User: The target is a STAS domain-containing protein from Gammaproteobacteria, and the binder is an antibody Fv. What is the site like?

Target: MTVSISQTADFQVFGFSKDLTIFNVHDCLEQLQPVLEKKPEKVLLDLSEIEDIDTAGLQLVWWLVLQLQQQGMAKVTGADNGVVQRLLDIYQFEFPDNLE

Starting Fv: VH: QVQLQQSDAELVKPGASVKISCKASGYNADFYHLHWAKQKPEQGLEWIGYIQLVTGKAKYNEKFKGKATLTADKSSSTAYMQLNSLTSEDSAVYFCKRGSHGHWGQGTTLTVSS VL: DIQMTQSPASLSVSVGETVTITCRASENIGNRVAWYQQKQGKSPQLLVYAASNLADGVPSRFSGSGSGTQYSLKINSLQSEDFGSYYCQHYYVVPLTFGGGTRLEIK

Model: Every structure and effect described here rests on a computed prediction of the interface, not a measurement. Numbering is sequential along each chain. The antibody's heavy chain covers target strands bearing F11, D46, K75 and T77, plus loop residue L99. Its light chain meets the target's D80 loop and the helix carrying Q85, R86 and D89. Each design is compared with the parent, the best design so far.

User: What does heavy-chain Y32→W do?

Model: It comes out behind in the prediction. This CDR-H1 tyrosine has no stable target contact, and the tryptophan design cannot be placed reliably, so contacts do not explain the loss.

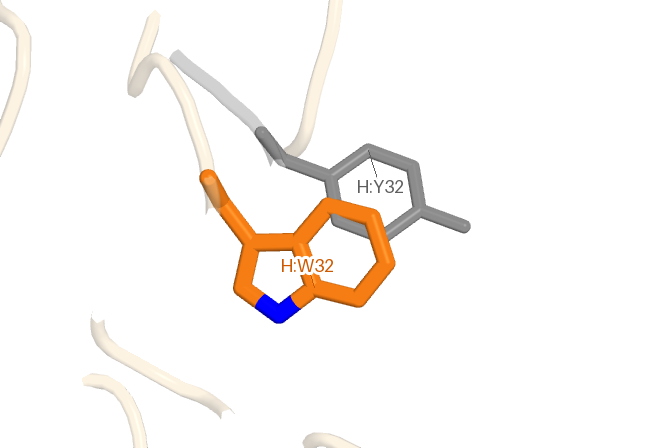
Heavy-chain Y32→W is overlaid on the parent's pose, old side chain gray and new orange, with no target residue (blue in close-ups) near enough to draw. Here and below, any dashes link polar atoms that lie close in one sampled model; only those that persist from model to model count as bonds in the text.

User: And heavy-chain Y32→W + H33→D + light-chain V93→Y?

Model: Predicted affinity is far higher, and this becomes the parent. Heavy-chain W32 lies against target K75 and L99, while D33 keeps the histidine's hydrogen bond to target T77 but loses its packing. Light-chain Y93 covers target N81 and G82, where valine met D80, G82 and Q85. Elsewhere the heavy chain gains packing on target V13, K42 and M73 but loses hydrogen bonds to E100. Since W32 alone falls behind, the gain appears to need one or both companions.

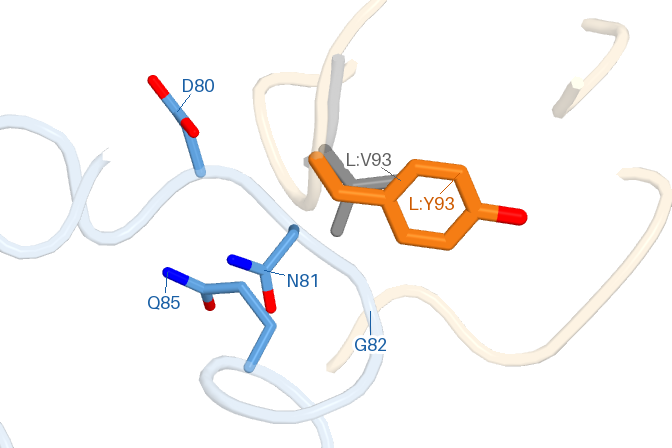
Light-chain V93→Y is shown with target D80, N81, G82 and Q85.

User: What about heavy-chain V54→Y + K57→R + light-chain V94→T?

Model: This falls far behind in the prediction, with no dependable pose. In the parent, V54 touches target F11, K57 pairs with target D46, and V94 forms a backbone hydrogen bond with target D80. Tyrosine may crowd the valine's space, but its effect is not isolated.

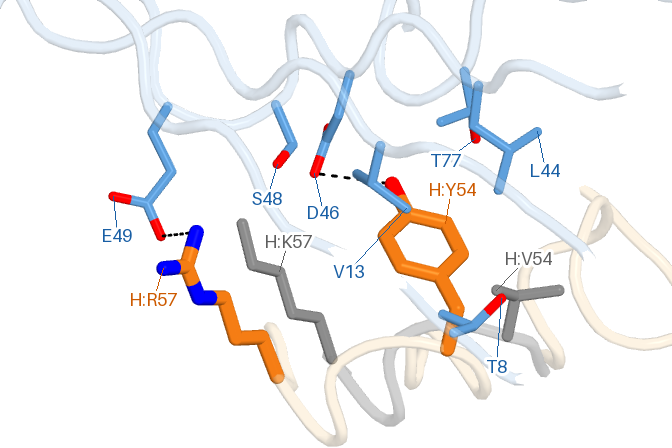
Heavy-chain V54→Y + K57→R appear near target V13, L44, D46 and E49.

User: How does heavy-chain F31→R + Y50→L + light-chain Y92→A fare?

Model: Predicted affinity is much lower, and the binding geometry is uncertain. Three rings disappear: F31 from among target F11, K42, M73, K75 and L99, Y50 from target D80, and Y92 from target Q85 and D89. Putting a charge into F31's largely nonpolar surroundings is plausibly costly.

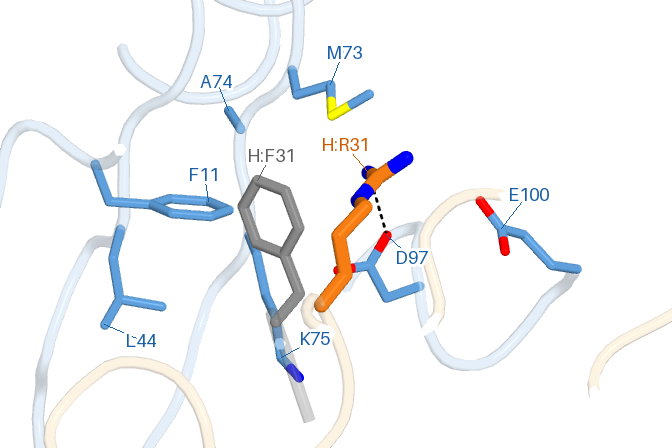
Heavy-chain F31→R is drawn with target F11, L44, M73 and K75.

User: And heavy-chain F31→E + V54→Y + light-chain V94→P?

Model: The prediction puts it far behind and settles on no clear pose. Glutamate replaces the well-packed F31 ring, tyrosine adds bulk beside target F11, and proline removes a backbone NH where V94 bonds to target D80. Any of these could contribute.

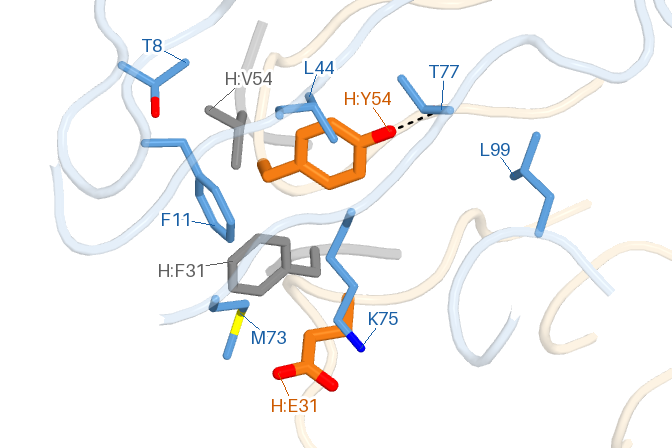
Heavy-chain F31→E + V54→Y are shown among target F11, M73, K75 and L99.

User: What happens with light-chain Y92→F?

Model: Predicted affinity is lower. The CDR-L3 ring still rests on target Q85 and D89 and adds R86, but the hydrogen bond to Q85's backbone disappears. Losing the hydroxyl may cost more than the added packing returns in this parent.

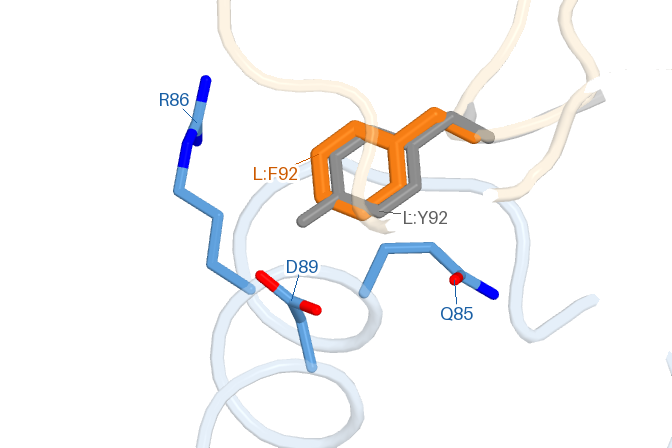
Light-chain Y92→F appears beside target Q85, R86 and D89.

User: And light-chain N53→R?

Model: It comes out ahead in the prediction and is carried forward. The CDR-L2 asparagine has no consistent contact, whereas arginine just reaches target E94. A longer, positive side chain near a carboxylate suggests electrostatic attraction, although the contact is marginal.

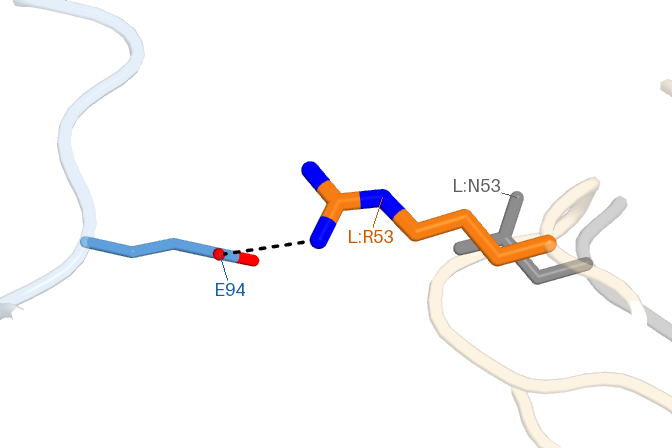
Light-chain N53→R is shown with target E94.

User: What about heavy-chain W32→H + K57→Y + K59→Y?

Model: Predicted affinity drops sharply, and no reliable complex emerges. Histidine offers less surface than tryptophan to target K75 and L99. Neutral tyrosines also cannot replace the CDR-H2 lysines' salt bridges to target D46 and D80, a likely penalty on this acidic patch.

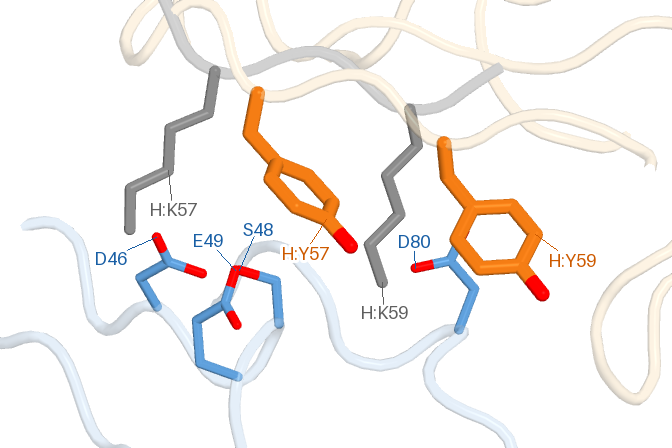
Heavy-chain K57→Y + K59→Y are drawn with target D46, S48, E49 and D80.

User: How does heavy-chain Y50→L + light-chain R32→K + Y92→F do?

Model: Predicted affinity is higher, making this the parent. Heavy-chain L50 only grazes target D80, giving up tyrosine's hydrogen bond. Light-chain K32 keeps the bond to target Q85 but loses one to the backbone of target F93. Light-chain F92 spans target Q85, R86 and D89, where the parent's tyrosine meets only Q85. New salt bridges join heavy-chain K57 to target E49 and light-chain E27 to target R86. Y92→F alone falls behind in an earlier parent, so its value may depend on context, and no single substitution earns the credit.

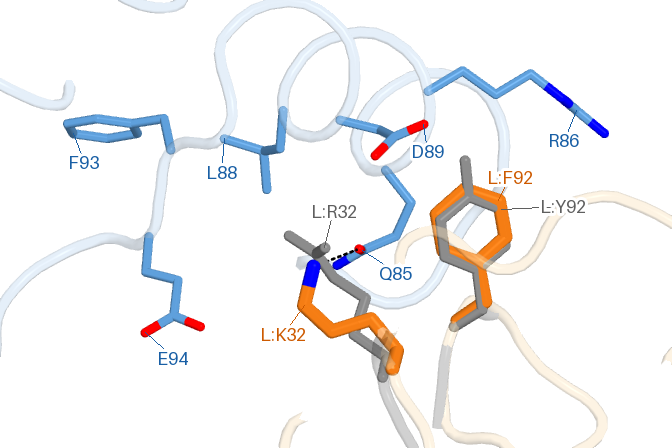
Light-chain Y92→F + R32→K appear with target Q85, R86, D89 and F93.

User: And heavy-chain K59→R?

Model: The prediction is about level, so the parent keeps lysine. Arginine preserves the salt bridge to target D80 and rests against target S48 instead of bonding to its backbone. Either positive side chain seems to serve.

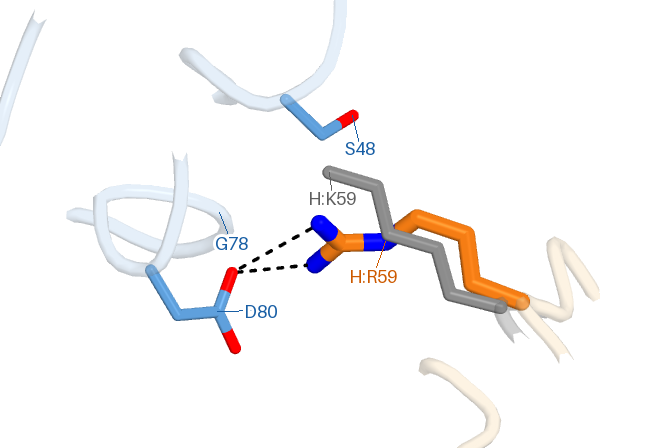
Heavy-chain K59→R is shown near target S48, G78 and D80.

User: What about heavy-chain Y27→D + N28→Y + light-chain G30→R?

Model: It comes out far behind in the prediction. Heavy-chain D27 loses tyrosine's packing on target M73 and E100, although Y28 keeps target L99 and adds M73. Light-chain R30 forms a salt bridge with target D89, which glycine only brushes, but heavy-chain K59 loses its bridge to target D80. The new contacts apparently do not repay the lost ones.

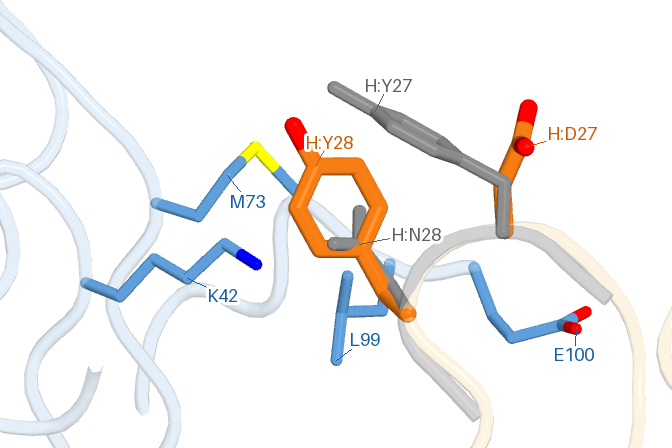
Heavy-chain Y27→D + N28→Y are drawn with target K42, M73, L99 and E100.

User: What does light-chain F92→L do?

Model: It lowers predicted affinity. Leucine retains target Q85 and R86 but not D89, suggesting that a broad ring covers this helix better. CDR-L1 gains backbone hydrogen bonds to the helix, while heavy-chain K57 loses its bridge to target E49.

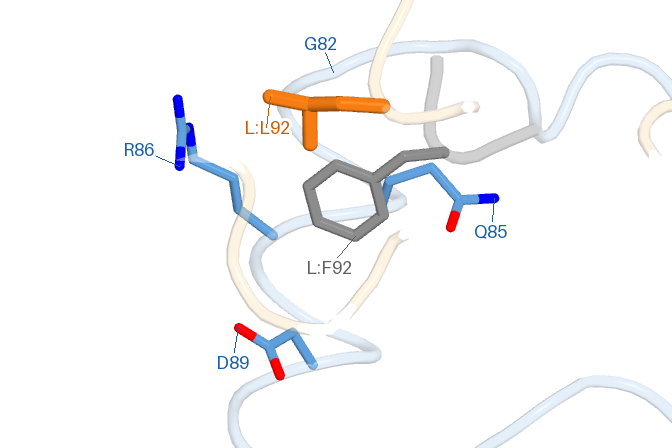
Light-chain F92→L appears beside target G82, Q85, R86 and D89.

User: And heavy-chain L50→P + light-chain F92→Y + V94→D?

Model: This lands far behind in the prediction, without a trustworthy pose. L50 hardly contacts the target, but proline could distort its strand. Position 92 regains a hydroxyl beside the target helix, and aspartate brings negative charge to where V94 lies against target D80, inviting repulsion.

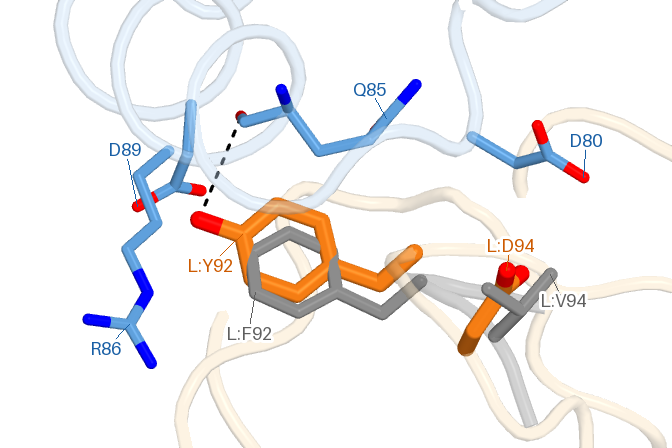
Light-chain F92→Y + V94→D are shown with target D80, Q85, R86 and D89.

User: How about light-chain E27→W?

Model: Predicted affinity is lower. Glutamate's salt bridge to target R86 is gone, tryptophan finds no lasting contact, and light-chain F92 also loses R86. Charge pairing seems more useful here than bulk.

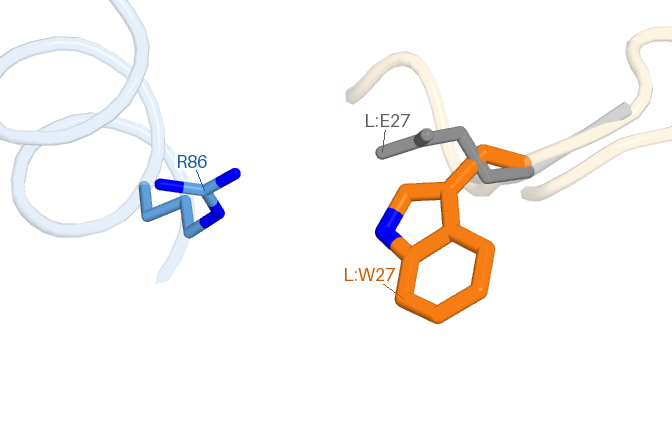
Light-chain E27→W is drawn with target R86.

User: What happens with heavy-chain Y27→G + D30→E + D33→N?

Model: The design trails far behind in the prediction and cannot be positioned with confidence. Glycine removes the ring lying on target M73 and E100 and may loosen CDR-H1, while glutamate lengthens a side chain touching target F11. Asparagine might ease D33's repulsion with target D80 and still bond to target T77, but no benefit shows in this combination.

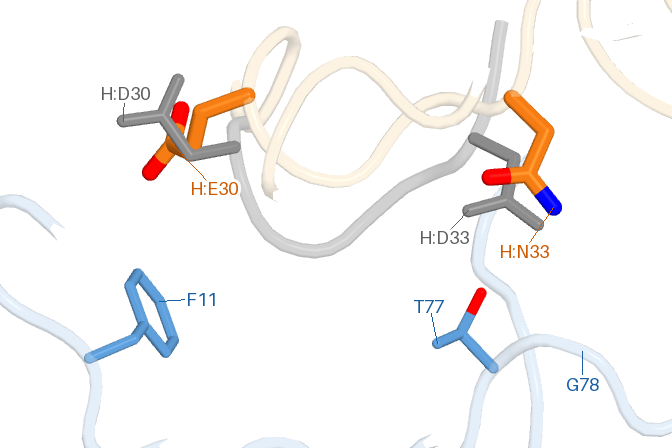
Heavy-chain D30→E + D33→N appear near target F11, T77 and G78.

User: And heavy-chain D33→N + L50→G + light-chain Y93→F?

Model: Predicted affinity is far lower, with the pose unresolved. Asparagine changes the hydrogen-bond partner of target T77, glycine may leave a cavity near target D80, and phenylalanine strips the hydroxyl from the ring on target N81 and G82. Their effects cannot be separated.

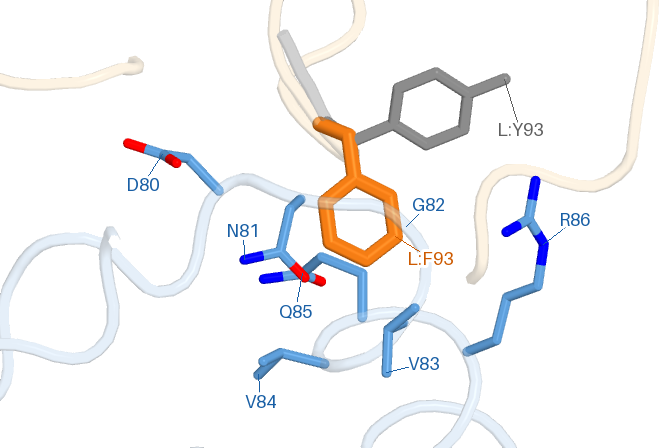
Light-chain Y93→F is overlaid on the parent's pose beside target D80, N81, G82 and Q85.

User: Which design is best overall?

Model: The one carrying heavy-chain Y32→W + H33→D + Y50→L and light-chain R32→K + N53→R + Y92→F + V93→Y. Its predicted affinity is far higher than the starting design's, and its interface is modelled confidently.

Its sequence: VH: QVQLQQSDAELVKPGASVKISCKASGYNADFWDLHWAKQKPEQGLEWIGLIQLVTGKAKYNEKFKGKATLTADKSSSTAYMQLNSLTSEDSAVYFCKRGSHGHWGQGTTLTVSS VL: DIQMTQSPASLSVSVGETVTITCRASENIGNKVAWYQQKQGKSPQLLVYAASRLADGVPSRFSGSGSGTQYSLKINSLQSEDFGSYYCQHYFYVPLTFGGGTRLEIK

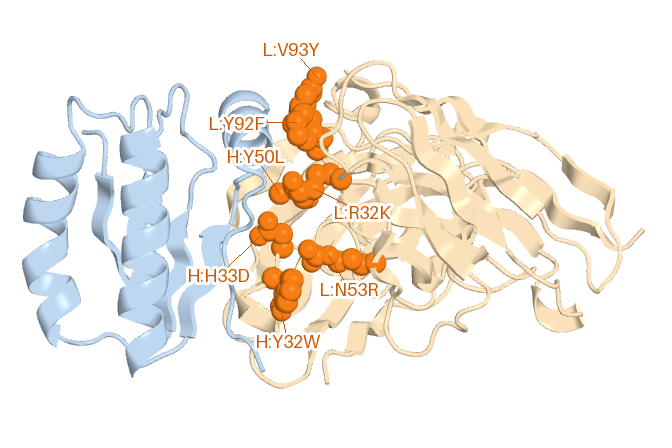
The whole complex shows the target in pale blue and the binder in pale orange, with substituted side chains as orange spheres.

User: What does this target want from a binder?

Model: The predictions favor aromatic packing flanked by complementary charges. Heavy-chain Y27, F31 and W32 cover the target patch around M73, K75 and L99, with compact heavy-chain V54 on target F11 and D33 bonded to target T77. Positive side chains at heavy-chain 57 and 59 face target D46, E49 and D80. Most of this evidence comes from combined substitutions.

Single substitutions support light-chain arginine at 53 near target E94, glutamate at 27 opposite target R86, and a ring at 92 on the helix, with tyrosine or phenylalanine possibly depending on context. Light-chain Y93 and V94 hold the target's D80 to G82 stretch, and light-chain K32 bonds to target Q85.

The predictions discourage trading the CDR-H1 rings for charged or tiny residues, replacing salt-bridge partners with aromatics, and combinations that enlarge heavy-chain V54, alter light-chain V94, or put proline or glycine at heavy-chain 50.